Changing an antibody Fv against a DUF5678 domain-containing protein

The target is a DUF5678 domain-containing protein from Bacteria candidate phyla.

Target sequence: MAVEKRFFEDMEWAEQHHDELLRKYGIRWIAIYNKQVVADGPSISKVEEKARAKTGKKHIPVYFLESGSNIYAG

Starting Fv, numbered sequentially along each chain: VH: EVQLVQSGAEVKKPGESLKISCQAFGYSFKYDVFEWIRQMPGQGLEWIGLIVPELSFINYNENFKGQATLSADKSSSTAYLQWSSLKASDTAMYFCARQNLIGGPLGAGYYWGQGTMVTVSS VL: DVVMTQTPLSLPVTPGEPASISCTSGQSVVNSNGKRYLHWYLQKPGQSPKLLIYKVSNRFSGVPDRFSGSGSGTDFTLKISRVEAEDVGVYFCSQFRGARLTFGQGTKLEIK

All structures and binding outcomes here are computed predictions, not measurements.

Round 1. The starting design, our first baseline, receives heavy Y31K+L55D+G104R. Heavy Tyr31 (CDR-H1) and Leu55 (CDR-H2) lie against target Phe7 and His59, the tyrosine also hydrogen-bonding to His59, while heavy Gly104 (CDR-H3) grazes target Tyr72. Predicted affinity decreases. The variant cannot be placed reliably on the target, so its contacts are unknown. Charged groups may suit these aromatic surfaces poorly, but no single change can be blamed.

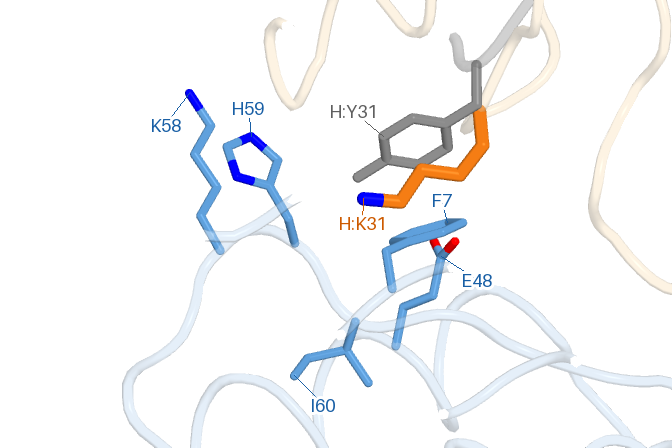
Heavy Y31K near target Phe7 and His59, with the old side chain gray, the new one orange and target residues blue. Here and below, any dashes link polar atoms that lie close in one sampled model; the text follows the consensus of the predictions, so the two can differ.

Round 2. Heavy G103V is paired with light R36E. Heavy Gly103 (CDR-H3) brushes target Trp29 and Tyr72, and light Arg36 (CDR-L1) rests on target Glu15. The result is a predicted loss, with no dependable model of the complex. Glutamate could be repelled by target Glu15, or the branched valine could restrict a loop that needs glycine's flexibility.

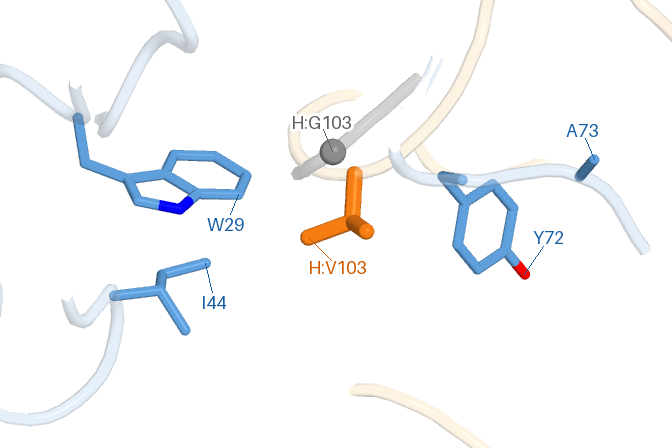
Heavy G103V with target Trp29, Ile44 and Tyr72.

Round 3. Light Y37S replaces a CDR-L1 tyrosine that leans against target Glu15. Computed binding goes up, and this design becomes the baseline. Light Ser37 hydrogen-bonds to the same glutamate, and the Fv shifts on the target. A short hydroxyl side chain probably partners this carboxylate better than a bulky ring does.

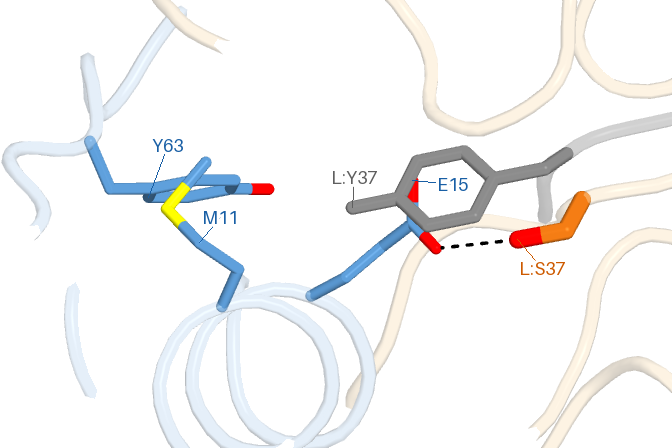
Light Y37S with target Met11, Glu15 and Tyr63.

Round 4. Heavy V33A+A108L comes with light K35R, in CDR-H1, CDR-H3 and CDR-L1 respectively. None of the old residues touches the target consistently. Predicted affinity increases, and all three changes are carried forward.

Light Arg35 now meets target His18 and Gly68 and forms a salt bridge with target Asp19, while the new heavy residues make no lasting contact. The Fv moves again. Heavy Gly103 gains main-chain hydrogen bonds to the backbone of target strand residues Val62 and Phe64, and the backbone of heavy Leu106 bonds to target Glu15. Both charge pairing and a better-seated CDR-H3 may contribute, so the credit belongs to the set.

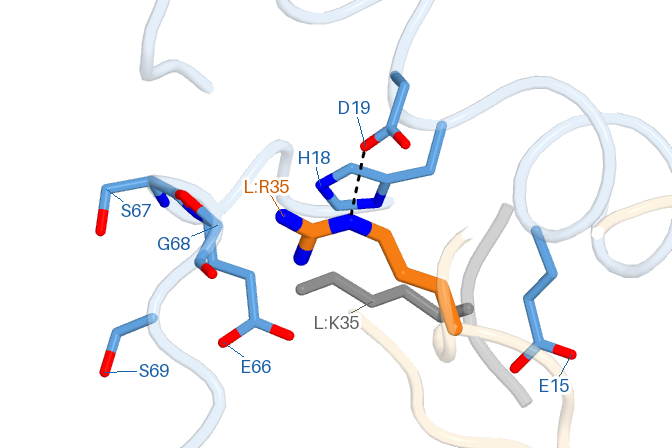
Light K35R with target His18, Asp19 and Gly68.

Round 5. Heavy L55S is combined with light S61Q+A99H. Heavy Leu55 contacts target Phe7 and His59, and light Ser61 (CDR-L2) has no regular partner. Light Ala99 (CDR-L3) touches target Phe8 and bonds through its backbone to target Glu12. A large predicted loss follows, and no reliable arrangement emerges. Serine may give up useful nonpolar surface, or histidine may crowd target Phe8.

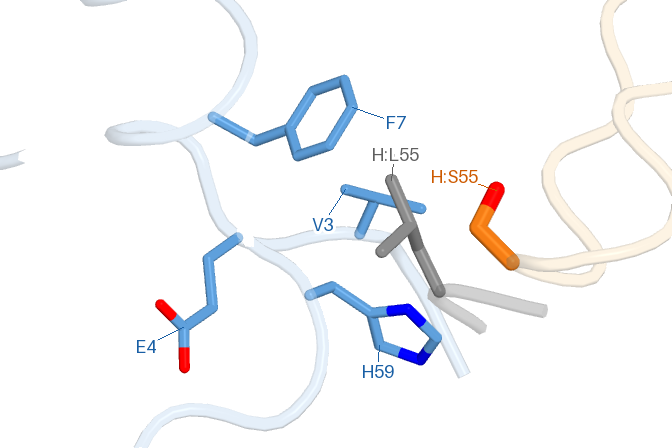
Heavy L55S with target Glu4, Phe7 and His59.

Round 6. Heavy Y31W enlarges the ring that sits against target Phe7 and His59 and hydrogen-bonds to the latter. Computed binding goes down. Tryptophan keeps only the contact with target Phe7, and heavy Glu54 also parts from target His59. The site seems to need tyrosine's particular shape and hydroxyl more than extra aromatic area.

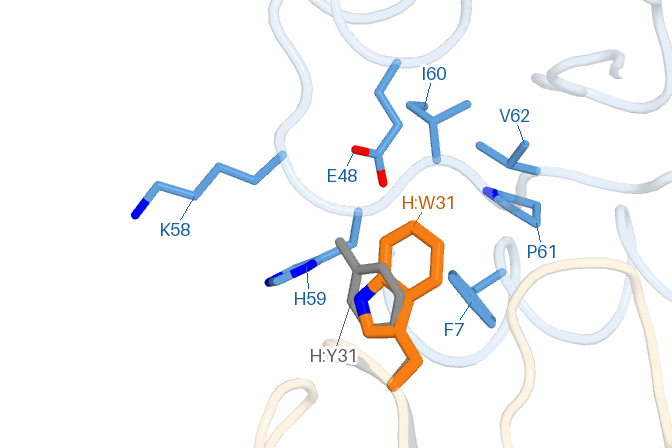
Heavy Y31W with target Phe7, His59 and Pro61.

Round 7. Heavy F34Y+G109L alters a CDR-H1 residue and a CDR-H3 residue, neither in sustained contact with the target. The pair is predicted to boost binding and joins the baseline. The new side chains also stay off the target, but neighboring heavy Leu108 now settles against target Tyr72. The benefit is probably indirect, through loop shape, and cannot be assigned to either change alone.

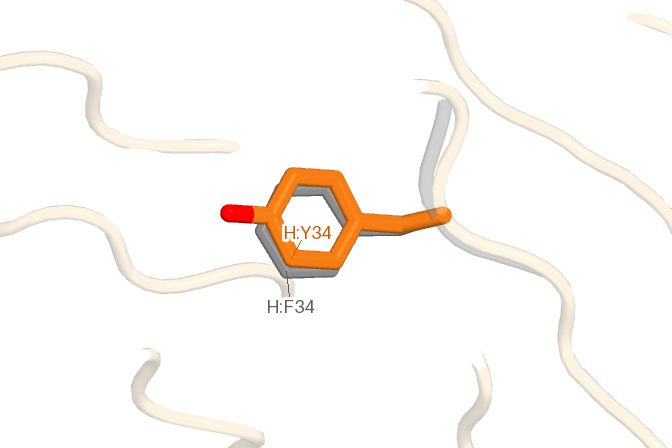
Heavy F34Y, with no target residue close enough to be drawn.

Round 8. Heavy Y31H puts a smaller, polar ring in place of the tyrosine that engages target Phe7 and His59. Predicted affinity decreases. Histidine still touches target Phe7 but neither packs against nor bonds to target His59. It may be too small to cover both partners.

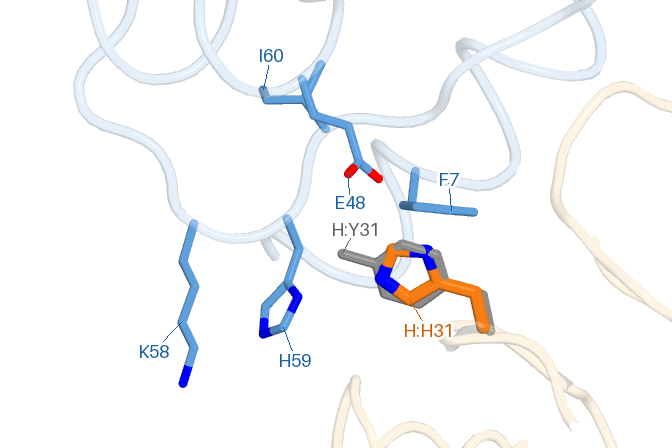
Heavy Y31H with target Phe7, Lys58 and His59.

Round 9. Heavy Y31Q exchanges that same tyrosine, beside target Phe7 and His59, for a flexible amide. This is predicted to diminish binding. Again only the contact with target Phe7 survives. The ability to form hydrogen bonds is apparently not enough without a side chain shaped to fit against target His59.

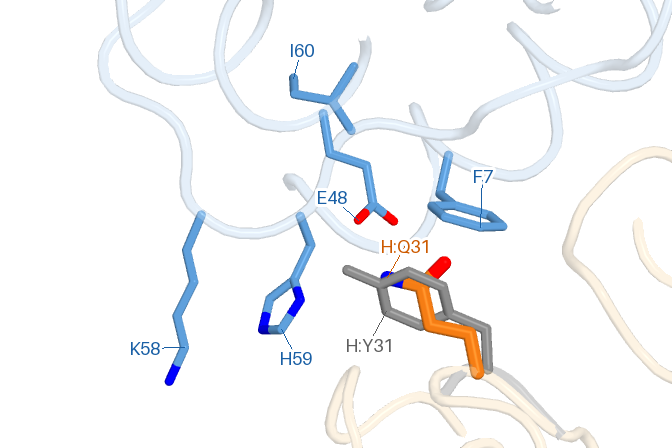
Heavy Y31Q with target Phe7, His59 and Ile60.

Round 10. Heavy L55H+F57S changes two CDR-H2 residues. Heavy Leu55 lies against target Glu4, Phe7 and His59, and heavy Phe57 against target Glu4 and Phe8. Computed binding goes down sharply.

The histidine contacts target Val3, Phe7 and His59, but the serine only skims target Val3 and Phe8. Heavy Gly103 loses its bond to target Phe64, and heavy Leu108 leaves target Tyr72. Light Arg36 trades its salt bridge with target Asp19 for one with Glu15 and a hydrogen bond to Tyr63. Reduced hydrophobic cover on the target helix plausibly unsettles the wider interface.

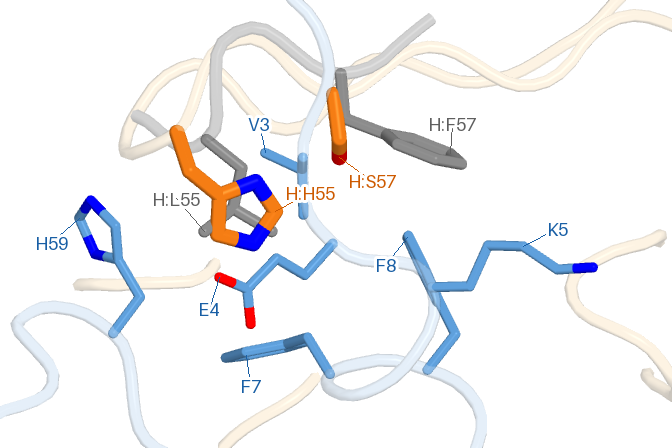
Heavy L55H+F57S with target Val3, Glu4, Phe7, Phe8 and His59.

Round 11. Light R97F replaces a CDR-L3 arginine that only just reaches target Glu12 and Gln16. Predicted affinity is essentially unchanged, and the baseline keeps arginine. The phenylalanine rests on target Glu12, and light Arg35 regains a salt bridge with target Asp19 that the current baseline lacks. Added contacts need not improve a design, and these may merely offset the removal of a positive charge near an acidic surface.

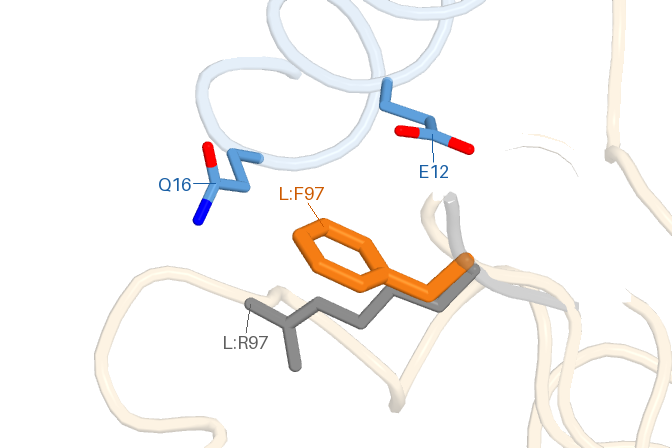
Light R97F with target Glu12 and Gln16.

Round 12. Heavy L108A accompanies light V29L. Heavy Leu108 contacts target Tyr72, whereas light Val29 (CDR-L1) has no consistent target partner. The outcome is a predicted loss. Neither new residue holds on to the target, and the Fv shifts. Light Arg35 pairs with target Asp19, but the links from heavy Gly103 to target Phe64 and from light Arg36 to target Glu66 break. The shortened heavy side chain is a plausible cause, though the light change may contribute.

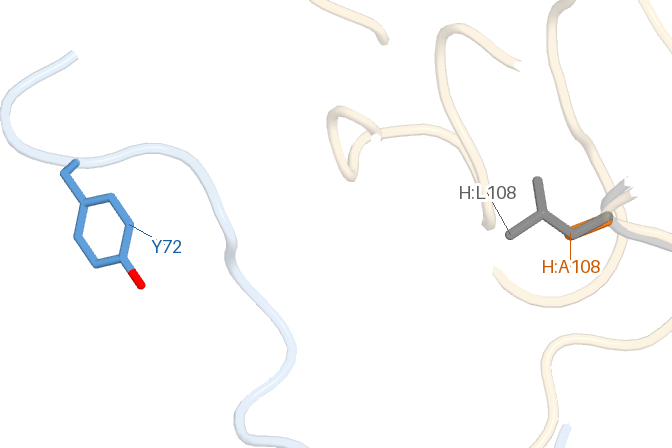
Heavy L108A with target Tyr72.

Round 13. Heavy Y31H+P105I alters the tyrosine at target Phe7 and His59 along with a CDR-H3 proline that grazes target Glu15. Predicted affinity decreases greatly. Heavy His31 touches target Phe7 and this time hydrogen-bonds to His59, though without packing against it. Heavy Ile105 contacts target Tyr72 as heavy Leu108 lets go, heavy Ile102 moves from target Trp29 to Phe7, and heavy Gly103 loses target Phe64. Since heavy Y31H alone costs less, replacing the rigid proline probably adds harm by rearranging the loop.

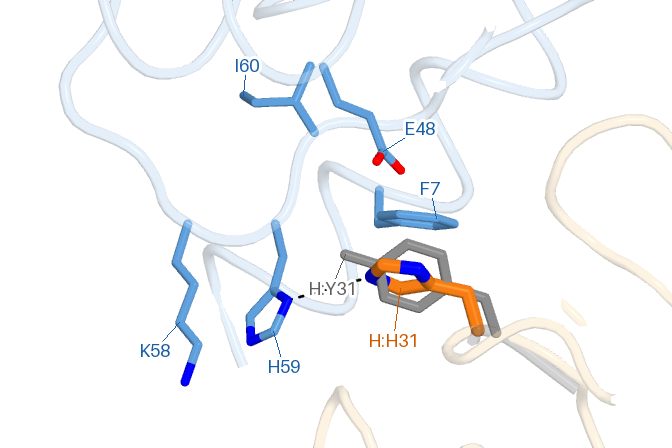
Heavy Y31H with target Phe7, Glu48 and His59.

Round 14. Heavy L55F substitutes an aromatic ring for the leucine that meets target Glu4, Phe7 and His59. Computed binding stays about level, and leucine remains in the baseline. Phenylalanine preserves those contacts and also reaches target Phe8. The position appears to tolerate a larger hydrophobic group without profiting from it.

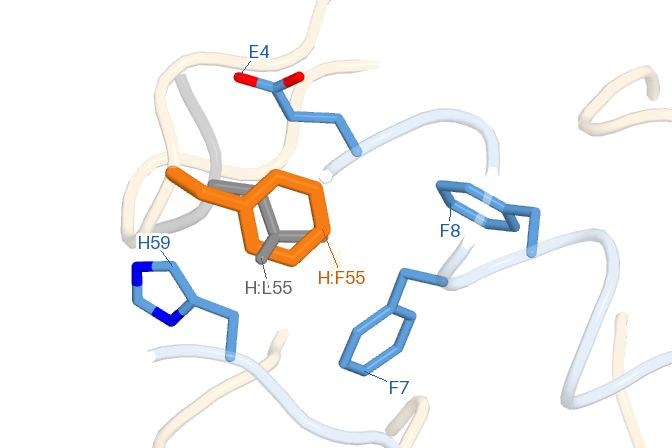
Heavy L55F with target Glu4, Phe7, Phe8 and His59.

Round 15. Heavy N100I is made together with light R97F. Heavy Asn100 (CDR-H3) has no persistent target contact, and light Arg97 brushes target Glu12 and Gln16. The combination is predicted to diminish binding. The isoleucine finds no stable partner, while the phenylalanine again rests on target Glu12. Because light R97F alone is neutral, suspicion falls on heavy N100I, although the contacts do not explain why.

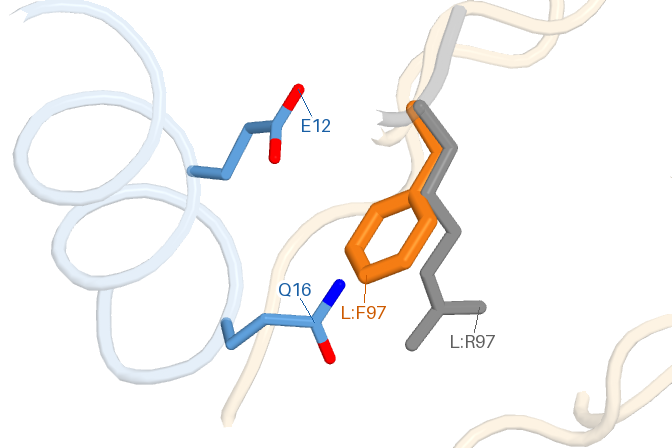
Light R97F beside target Glu12 and Gln16.

Round 16. Heavy F57L+L101M+L108V swaps three hydrophobic residues for others. Heavy Phe57 touches target Glu4 and Phe8, heavy Leu101 (CDR-H3) target Phe7 and Phe8, and heavy Leu108 target Tyr72. Computed binding goes down. Heavy Leu57 retains its partners, but the methionine misses target Phe7 and the valine misses target Tyr72. Heavy Leu50 picks up target Phe8, and heavy Ile102 moves from target Ile44 to Val62. Shape and reach seem to matter even among conservative changes, though their separate effects are unknown.

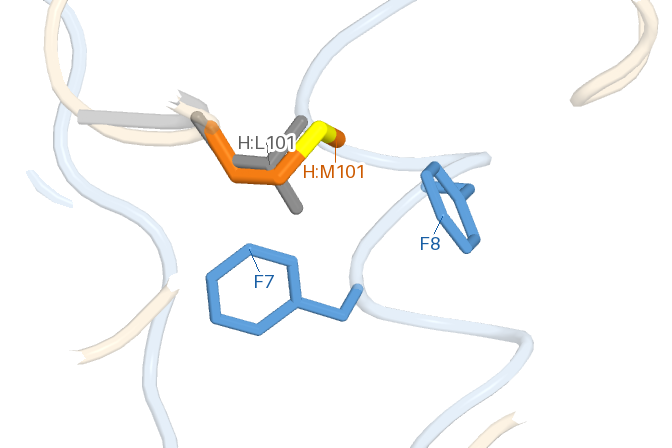
Heavy L101M with target Phe7 and Phe8.

Round 17. Heavy L106R replaces a CDR-H3 leucine that lies along target Met11, Glu12 and Glu15, with its backbone bonded to Glu15. The predicted loss is large. Arginine touches target Met11 and Glu15 but forms no salt bridge, and the backbone bond disappears. Heavy Val52, Ile102 and Gly103 also lose their links to target Phe8, Ile44 and Val62, respectively. Despite the nearby acids, this spot seems to call for compact nonpolar packing.

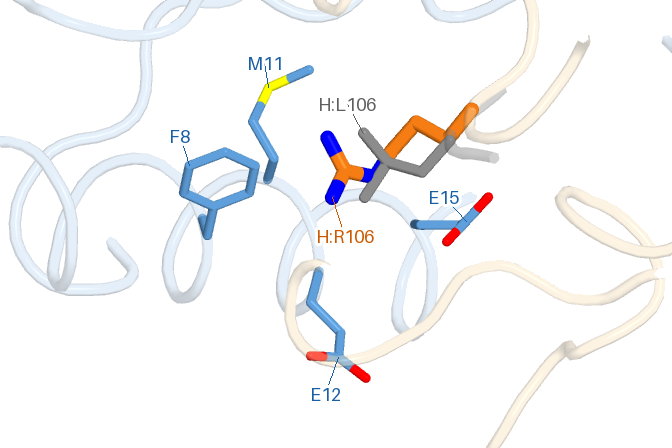
Heavy L106R with target Met11, Glu12 and Glu15.

Round 18. Heavy N100L changes only the CDR-H3 asparagine, which has no stable target partner. Predicted affinity decreases steeply. Leucine has none either, while heavy Ile102 loses target Trp29 and light Arg35 pairs with target Asp19. These differences hardly account for so large an effect. Taken with round 15, the result suggests that asparagine supports the loop's shape in a way aliphatic residues do not.

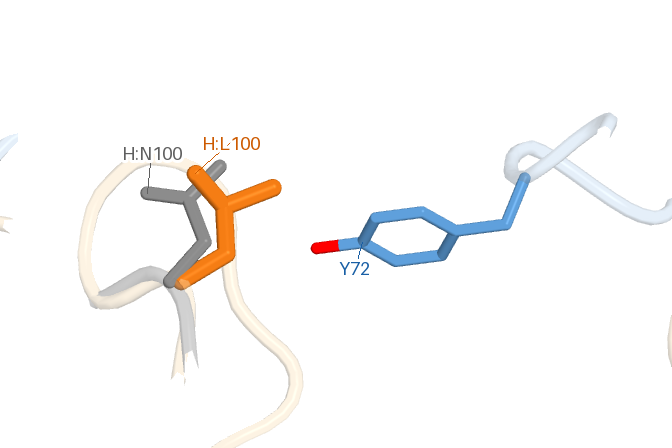
Heavy N100L with target Tyr72.

The best design is the baseline set in round 7, carrying heavy V33A+F34Y+A108L+G109L and light K35R+Y37S. Its predicted binding is far better than that of the start, and its interface is modelled with confidence.

Final sequence: VH: EVQLVQSGAEVKKPGESLKISCQAFGYSFKYDAYEWIRQMPGQGLEWIGLIVPELSFINYNENFKGQATLSADKSSSTAYLQWSSLKASDTAMYFCARQNLIGGPLGLLYYWGQGTMVTVSS VL: DVVMTQTPLSLPVTPGEPASISCTSGQSVVNSNGRRSLHWYLQKPGQSPKLLIYKVSNRFSGVPDRFSGSGSGTDFTLKISRVEAEDVGVYFCSQFRGARLTFGQGTKLEIK

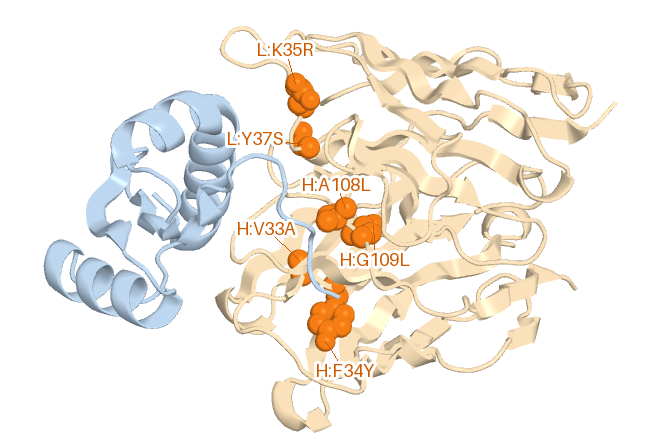
The whole final complex, with the target pale blue, the binder pale orange and side chains that differ from the start as orange spheres.

The predictions favor hydrophobic cover over target Phe7 and Phe8, supplied by heavy Val52, Leu55, Phe57 and Leu101 with light Phe96 and Ala99. Heavy position 55 accepts leucine or phenylalanine. Heavy position 31 prefers tyrosine, which both packs against target His59 and hydrogen-bonds to it.

In CDR-H3, they favor heavy Gly103 bonded to the target strand at Val62 and Phe64, with aliphatic side chains around it: heavy Ile102 on target Trp29 and Ile44, heavy Leu106 on target Met11, and heavy Leu108 on target Tyr72. The light chain answers the target's acids with a small hydroxyl at light position 37, near target Glu15, and basic residues toward target Asp19 and Glu66. In the final model, light Arg36 and Lys55 supply those salt bridges.

The predictions argue against replacing heavy Tyr31, putting arginine at heavy position 106, or making heavy Asn100 aliphatic. Combined changes also caution, less directly, against polar residues at heavy positions 55 and 57, a shorter side chain at heavy 108, and removal of heavy Pro105. Residues that scarcely meet the target deserve care too, since they may hold the contacting loops in place.